Sequence edits in a minibinder against a Clostridioides mangenotii RusA protein

The target was the RusA family crossover junction endodeoxyribonuclease from Clostridioides mangenotii.

Target sequence: MKVEFTIPGECVSKDRPRFNNGHARTTDKTRYFEQSIKYLYGKRHYFEGLIIVSIDIYSKKPKNPSYIRPTKKDIDNMVKAVLDGLNGKAFKDDRYICELHASKHYSNDPRVEVTIEDLI

Starting binder sequence: QSRRAVRRMARAIRELLARALPARTRRRRERAYDRIVRRDGLDPPEAFLLGYVLVNVSAILDDPEYYAGGSGRAARRLARARVEAVIRALAQ

All structures and effects on binding described here were computed predictions, and none was measured in a laboratory.

The first mutant, Tyr66Glu/Leu90Phe, left predicted binding essentially unchanged, and the starting design remained the incumbent. In a binder loop, Glu66 still touched target Pro62 but lacked the tyrosine's hydrogen bond to the target Lys60 backbone. In helix 4, Phe90 lay against target Tyr39 and Leu40, as the leucine had.

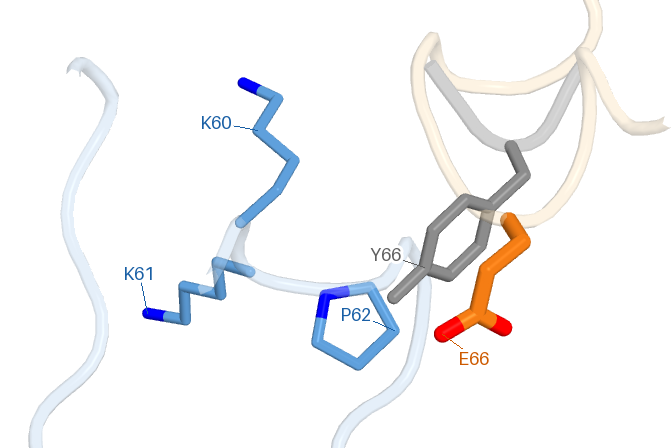
Tyr66Glu is shown beside target Lys60 and Pro62, with the old side chain in gray, the new one in orange and target residues in blue. The close-ups each come from a single predicted structure, whose polar contacts are dashed; only those that persist from model to model count as bonds in the text.

Glu65Pro/Tyr66Phe/Val86Asn was predicted to be strongly deleterious and was discarded. In the incumbent, Glu65 formed a salt bridge with target Lys63, Tyr66 bonded to the target Lys60 backbone, and Val86 rested on target Pro8. The mutant could not be placed reliably, so the lost charge, the missing hydroxyl and the new polarity at position 86 were only possible causes.

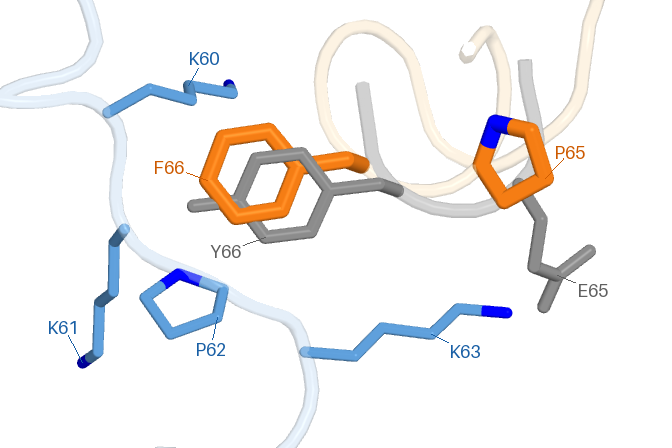
Glu65Pro and Tyr66Phe are shown with target Lys60 through Lys63.

Gln1His/Leu78Arg outperformed the starting design in silico and became the incumbent. Neither original residue had a steady target contact. At the binder's N terminus, His1 lay against target Tyr39 and hydrogen-bonded to its backbone. In helix 4, Arg78 bonded to the target Asn108 backbone and touched target Lys60 despite their like charges. Together, the additions apparently outweighed the loss of bonds from binder Tyr52 and Asn56 to the target Glu10 backbone.

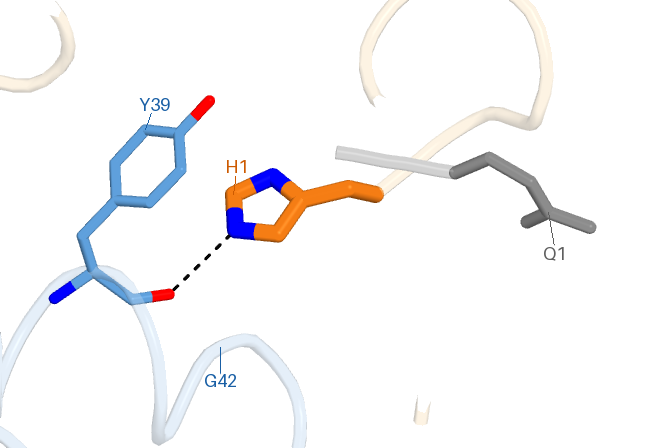
Gln1His is shown near target Tyr39 and Gly42, with the old binder laid onto the new pose.

With Phe48Lys/Leu90Ile, predicted binding was much weaker, and the incumbent stood. Phe48 in binder helix 3 had contacted target Arg31, Tyr32 and Gln35, whereas Lys48 no longer reached Arg31. Ile90 preserved the contact with target Tyr39. A positive charge near the target arginine may have been unfavorable, although the edits were not separated.

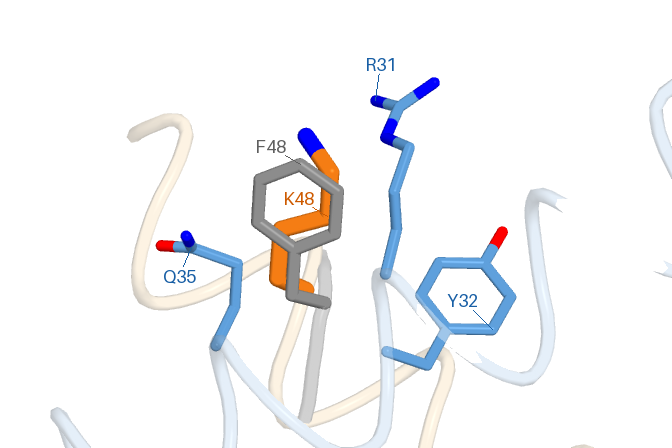
Phe48Lys is shown with target Arg31, Tyr32 and Gln35.

The Tyr52Ala mutant was far less likely to bind, by the model, and was rejected. From binder helix 3, Tyr52 had hydrogen-bonded to the target Pro8 backbone while nestling against target Tyr32, Phe33 and Ser36. Alanine reached only Tyr32, suggesting that a large side chain was needed to span the gap between this target helix and the neighboring strand.

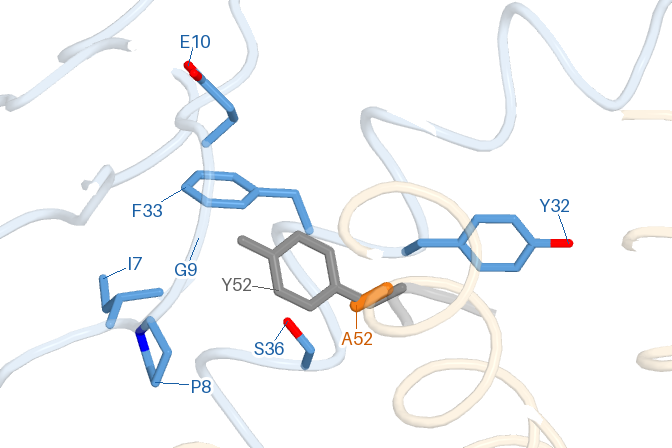
Tyr52Ala is shown among target Pro8, Tyr32, Phe33 and Ser36.

Tyr67Trp/Gly69Val was predicted to be neutral and was not retained. Binder Tyr67 had touched target Glu10 and Lys60, but neither new loop residue engaged the target steadily. Binder Asp63 and Glu65 gained salt bridges with target Lys60, perhaps offsetting contacts lost by positions 66 and 67.

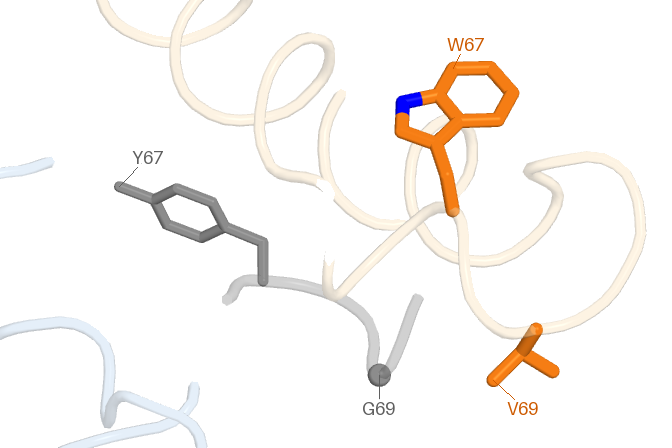
Tyr67Trp and Gly69Val are shown with the old binder laid onto the new pose and no target residue close enough to draw.

Leu49Asn/Ala85Ile greatly reduced predicted binding and was dropped. Binder Leu49 had lain against target Tyr39 and Leu40, and Ala85 against target Pro8. No dependable arrangement of the complex emerged for the mutant. An amide may have suited the hydrophobic patch poorly, or isoleucine may have crowded the proline.

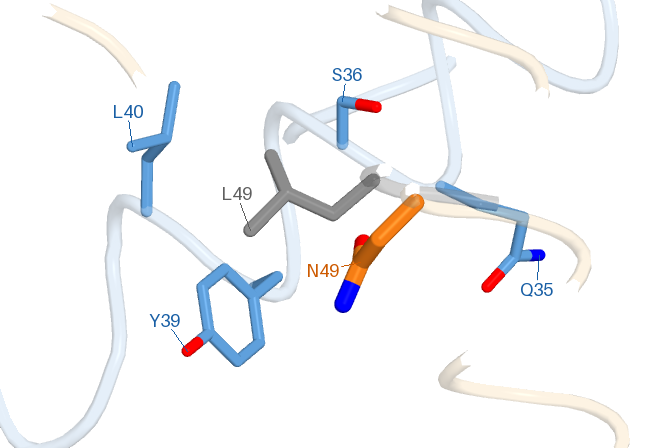
Leu49Asn is shown with target Ser36, Tyr39 and Leu40.

Phe48Asn improved predicted binding and was carried forward. Asn48 kept the contacts with target Tyr32 and Gln35 and the backbone hydrogen bond to target Ser36. Where the phenyl ring had simply leaned on target Arg31, the asparagine formed a hydrogen bond. This probably explained the gain, since an amide oxygen is a good acceptor for arginine.

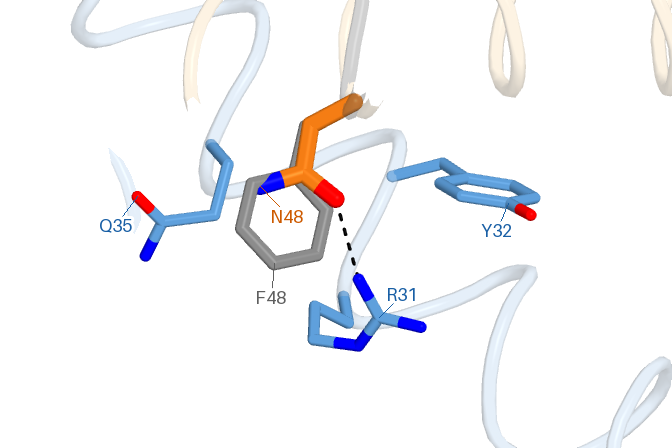
Phe48Asn is shown beside target Arg31, Tyr32 and Gln35.

Pro45Phe underperformed the new incumbent in silico and was set aside. Both residues, in binder helix 3, touched target Tyr39, so the contacts did not explain the result.

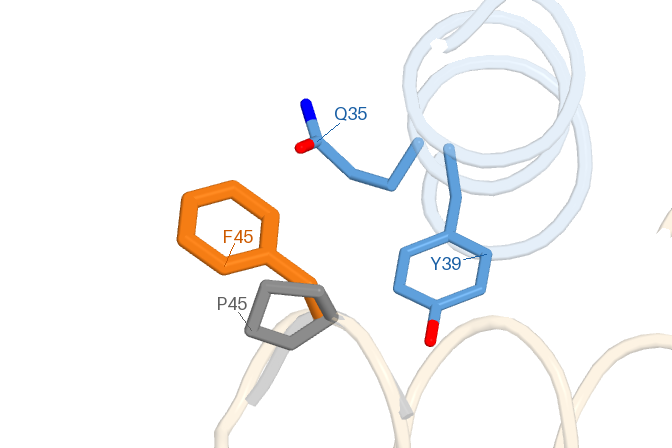
Pro45Phe is shown near target Gln35 and Tyr39.

For Glu30Arg/Leu49Ala/Asn56Gln, predicted binding was much weaker, and none of the edits was kept. Arg30 in binder helix 2 lost the glutamate's salt bridge with target Arg25. Ala49 reached target Tyr39 but no longer Leu40, and Gln56 only grazed the target where Asn56 had bonded to the Glu10 backbone. Each edit removed an interaction, so none could be singled out.

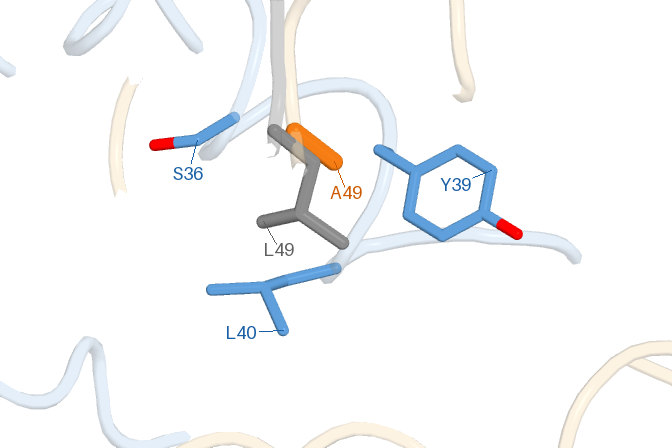
Leu49Ala is shown with target Ser36, Tyr39 and Leu40.

Leu49Tyr was predicted to be deleterious, and leucine stayed. The tyrosine still contacted target Tyr39 and Leu40 and added Ser36. However, binder Asn48 lost its backbone bond to target Ser36, and binder Ala85 lost contact with target Pro8. The larger ring may have displaced neighboring parts of the interface.

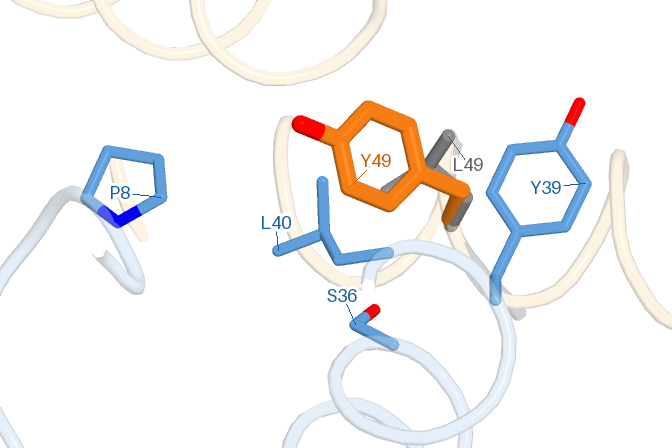
Leu49Tyr is shown among target Pro8, Ser36, Tyr39 and Leu40.

Glu30Arg/Asn48Phe/Arg82Ile was far less likely to bind, by the model, and the incumbent was kept. The edits removed the side chains that formed salt bridges with target Arg25 (Glu30) and Glu10 (Arg82) and the hydrogen bond with target Arg31 (Asn48). The mutant's placement was too uncertain to assign new contacts. Because earlier incumbents had carried Phe48, that reversion alone seemed an unlikely explanation.

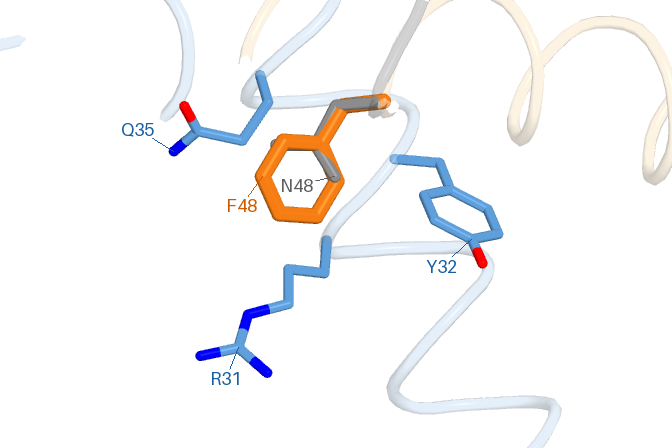
Asn48Phe is shown with target Arg31, Tyr32 and Gln35.

Tyr66Leu/Arg82Phe/Ala89Val gave stronger predicted binding and became the incumbent. In binder helix 4, Ala89 had touched only target Pro8, whereas Val89 also reached target Phe5 and Leu40 and made a backbone hydrogen bond to target Arg44. Phe82 lay over target Pro8 and Gly9, giving up the arginine's salt bridge with Glu10 and contact with Pro110. Leu66 stayed against target Lys60 and Pro62. Fuller hydrophobic coverage around target Pro8 was a plausible cause, although no edit was tested alone.

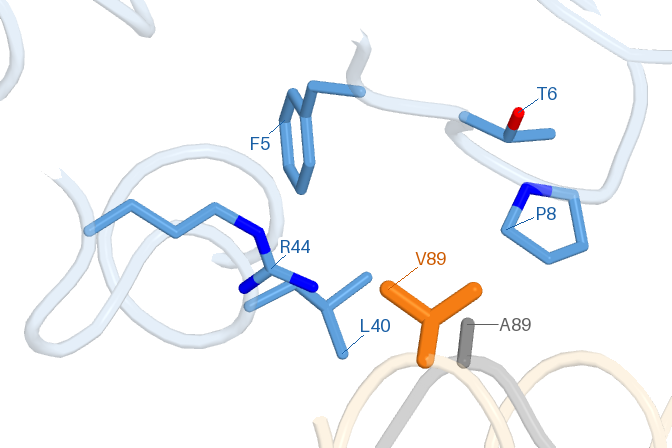
Ala89Val is shown among target Phe5, Pro8, Leu40 and Arg44.

Arg78Tyr/Val86Tyr underperformed by a wide margin in silico and was discarded. Tyr78 touched target Lys60 and Pro110 but lacked the arginine's bond to the target Asn108 backbone. Tyr86 kept the valine's contact with target Pro8, bonded to its backbone and reached target Leu40. Meanwhile, binder Tyr52 no longer pressed against Pro8, and binder His1 and Asn48 lost hydrogen bonds, suggesting that the added bulk disturbed the fit.

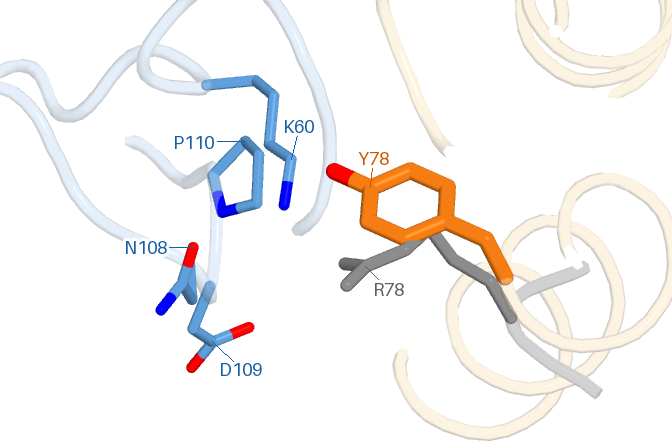
Arg78Tyr is shown near target Lys60, Asn108 and Pro110.

Asn48Ser/Val55Lys/Tyr67His reduced predicted binding and was not adopted. The shorter Ser48 lost the bond to target Arg31, and neither it nor Lys55 kept contact with target Tyr32. Lys55 remained against target Lys29, a potentially unfavorable pairing of charges. His67 had no steady contact where the tyrosine had bonded to target Glu10 and touched Lys60. Any of these changes could have contributed.

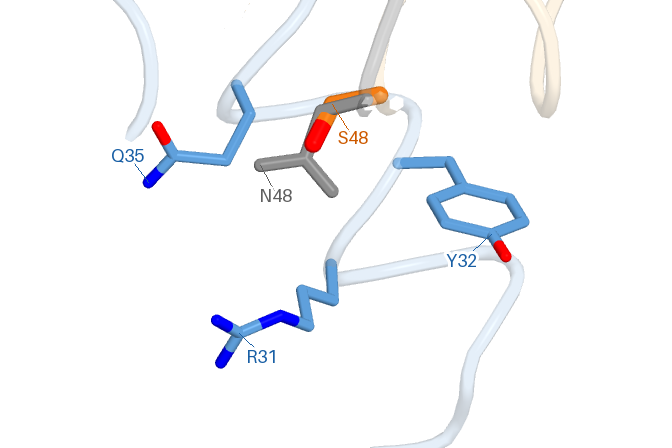
Asn48Ser is shown beside target Arg31, Tyr32 and Gln35.

With Met9Gln, predicted binding was about the same, and methionine was retained. Both side chains, in binder helix 1, only brushed target Tyr39, consistent with a peripheral position.

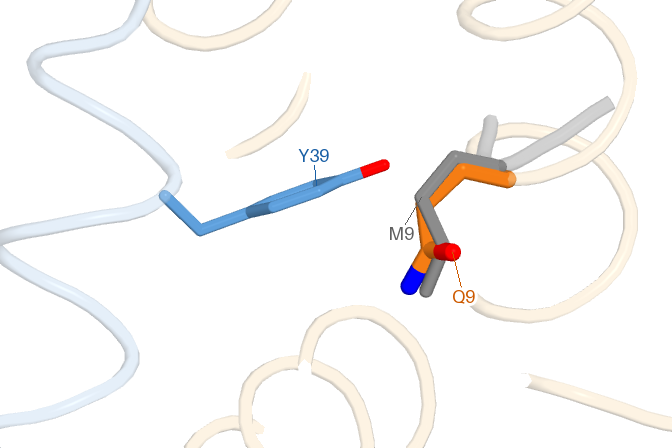
Met9Gln is shown near target Tyr39.

Tyr52Val was predicted to be strongly deleterious and was rejected. Valine touched target Tyr32 and Ser36 but lost Phe33 and Pro8, including the bond to the Pro8 backbone. As with alanine, a small aliphatic side chain seemed unable to replace the ring's reach and hydrogen bonding.

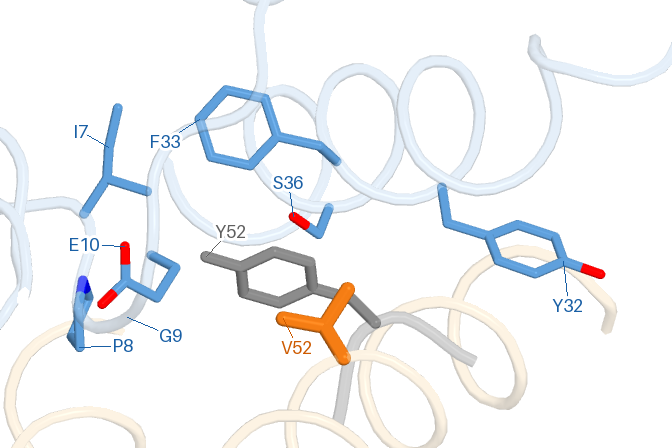
Tyr52Val is shown among target Pro8, Tyr32, Phe33 and Ser36.

The Tyr33Phe/Phe82Tyr/Val89Ser mutant was less likely to bind, by the model, and the incumbent stood. In binder helix 2, Phe33 only skimmed target Arg25, on which the tyrosine had rested. Tyr82 kept the contacts with target Pro8 and Gly9. Ser89 retained target Pro8 but lost Phe5, Leu40 and Arg44, and the hydrogen bond from binder Tyr52 shifted from the target Pro8 backbone to that of Glu10. The result fitted a hydrophobic preference at position 89 without isolating it.

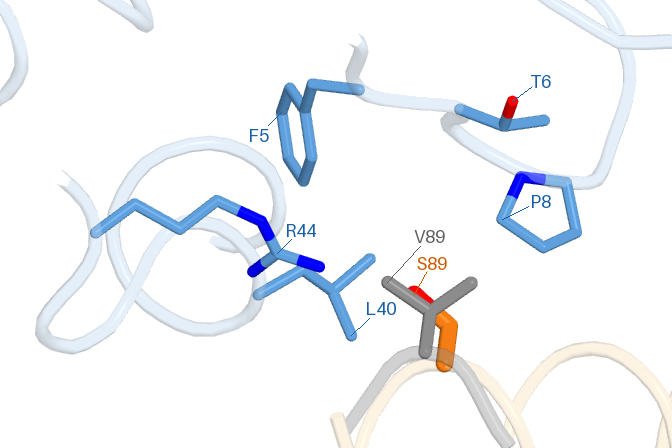
Val89Ser is shown with target Phe5, Pro8, Leu40 and Arg44.

Tyr52Trp was predicted to be neutral, so tyrosine was kept. Tryptophan preserved the bond to the target Pro8 backbone and the contacts with target Tyr32, Phe33 and Ser36. It also reached target Gly9, Glu10 and Val12, while binder Tyr67 lost its bond to Glu10. Either large aromatic residue with a hydrogen-bond donor thus appeared to suit this site.

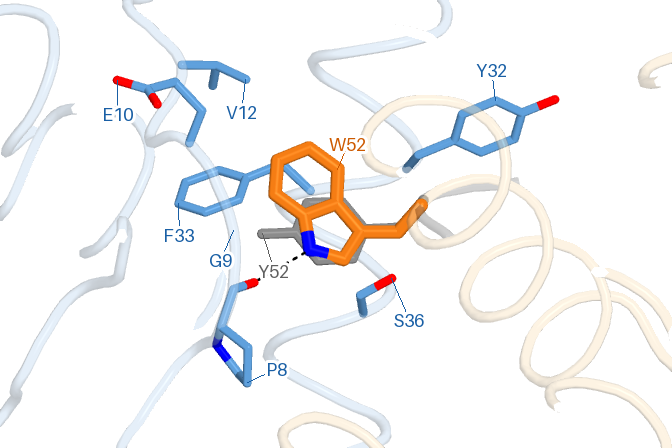
Tyr52Trp is shown among target Pro8, Val12, Tyr32 and Phe33.

The best design overall carried Gln1His/Phe48Asn/Tyr66Leu/Leu78Arg/Arg82Phe/Ala89Val. Its predicted binding was much stronger than that of the starting design, and its interface was modelled with confidence.

Final binder sequence: HSRRAVRRMARAIRELLARALPARTRRRRERAYDRIVRRDGLDPPEANLLGYVLVNVSAILDDPELYAGGSGRAARRRARAFVEAVIRVLAQ

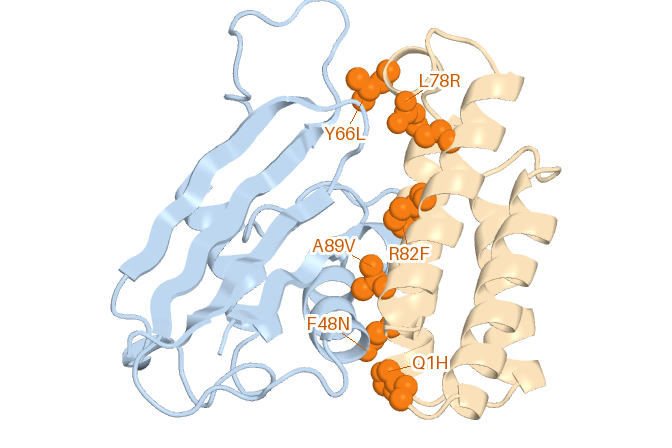
The final complex is shown with the target in pale blue, the binder in pale orange and side chains that differ from the start as orange spheres.

Overall, the predictions favored an interface carried by binder helices 3 and 4, covering the target helix from Arg31 to Leu40 and the strand around Pro8. Single edits gave the clearest evidence. Binder position 52 called for a large aromatic donor, tyrosine or tryptophan, able to reach the target Pro8 backbone. At position 48, asparagine bonded to target Arg31 was preferred over phenylalanine. Leucine at 49 and proline at 45, both against target Tyr39, fared better than the aromatic residues tried there.

With less certainty, because the edits came in groups, the predictions favored nonpolar binder residues around target Pro8: Phe82, Ala85, Val86 and Val89. They also favored binder His1 and Arg78, which bonded to the target backbone, and an acidic residue at position 30, near target His23 and Arg25. Position 9 and loop positions 66, 67 and 69 tolerated some change. The predictions argued against small side chains at 52 and, more tentatively, against positive charge at 30, 48 or 55, small or polar replacements at 49 and 89, and added bulk or polarity at 85 and 86.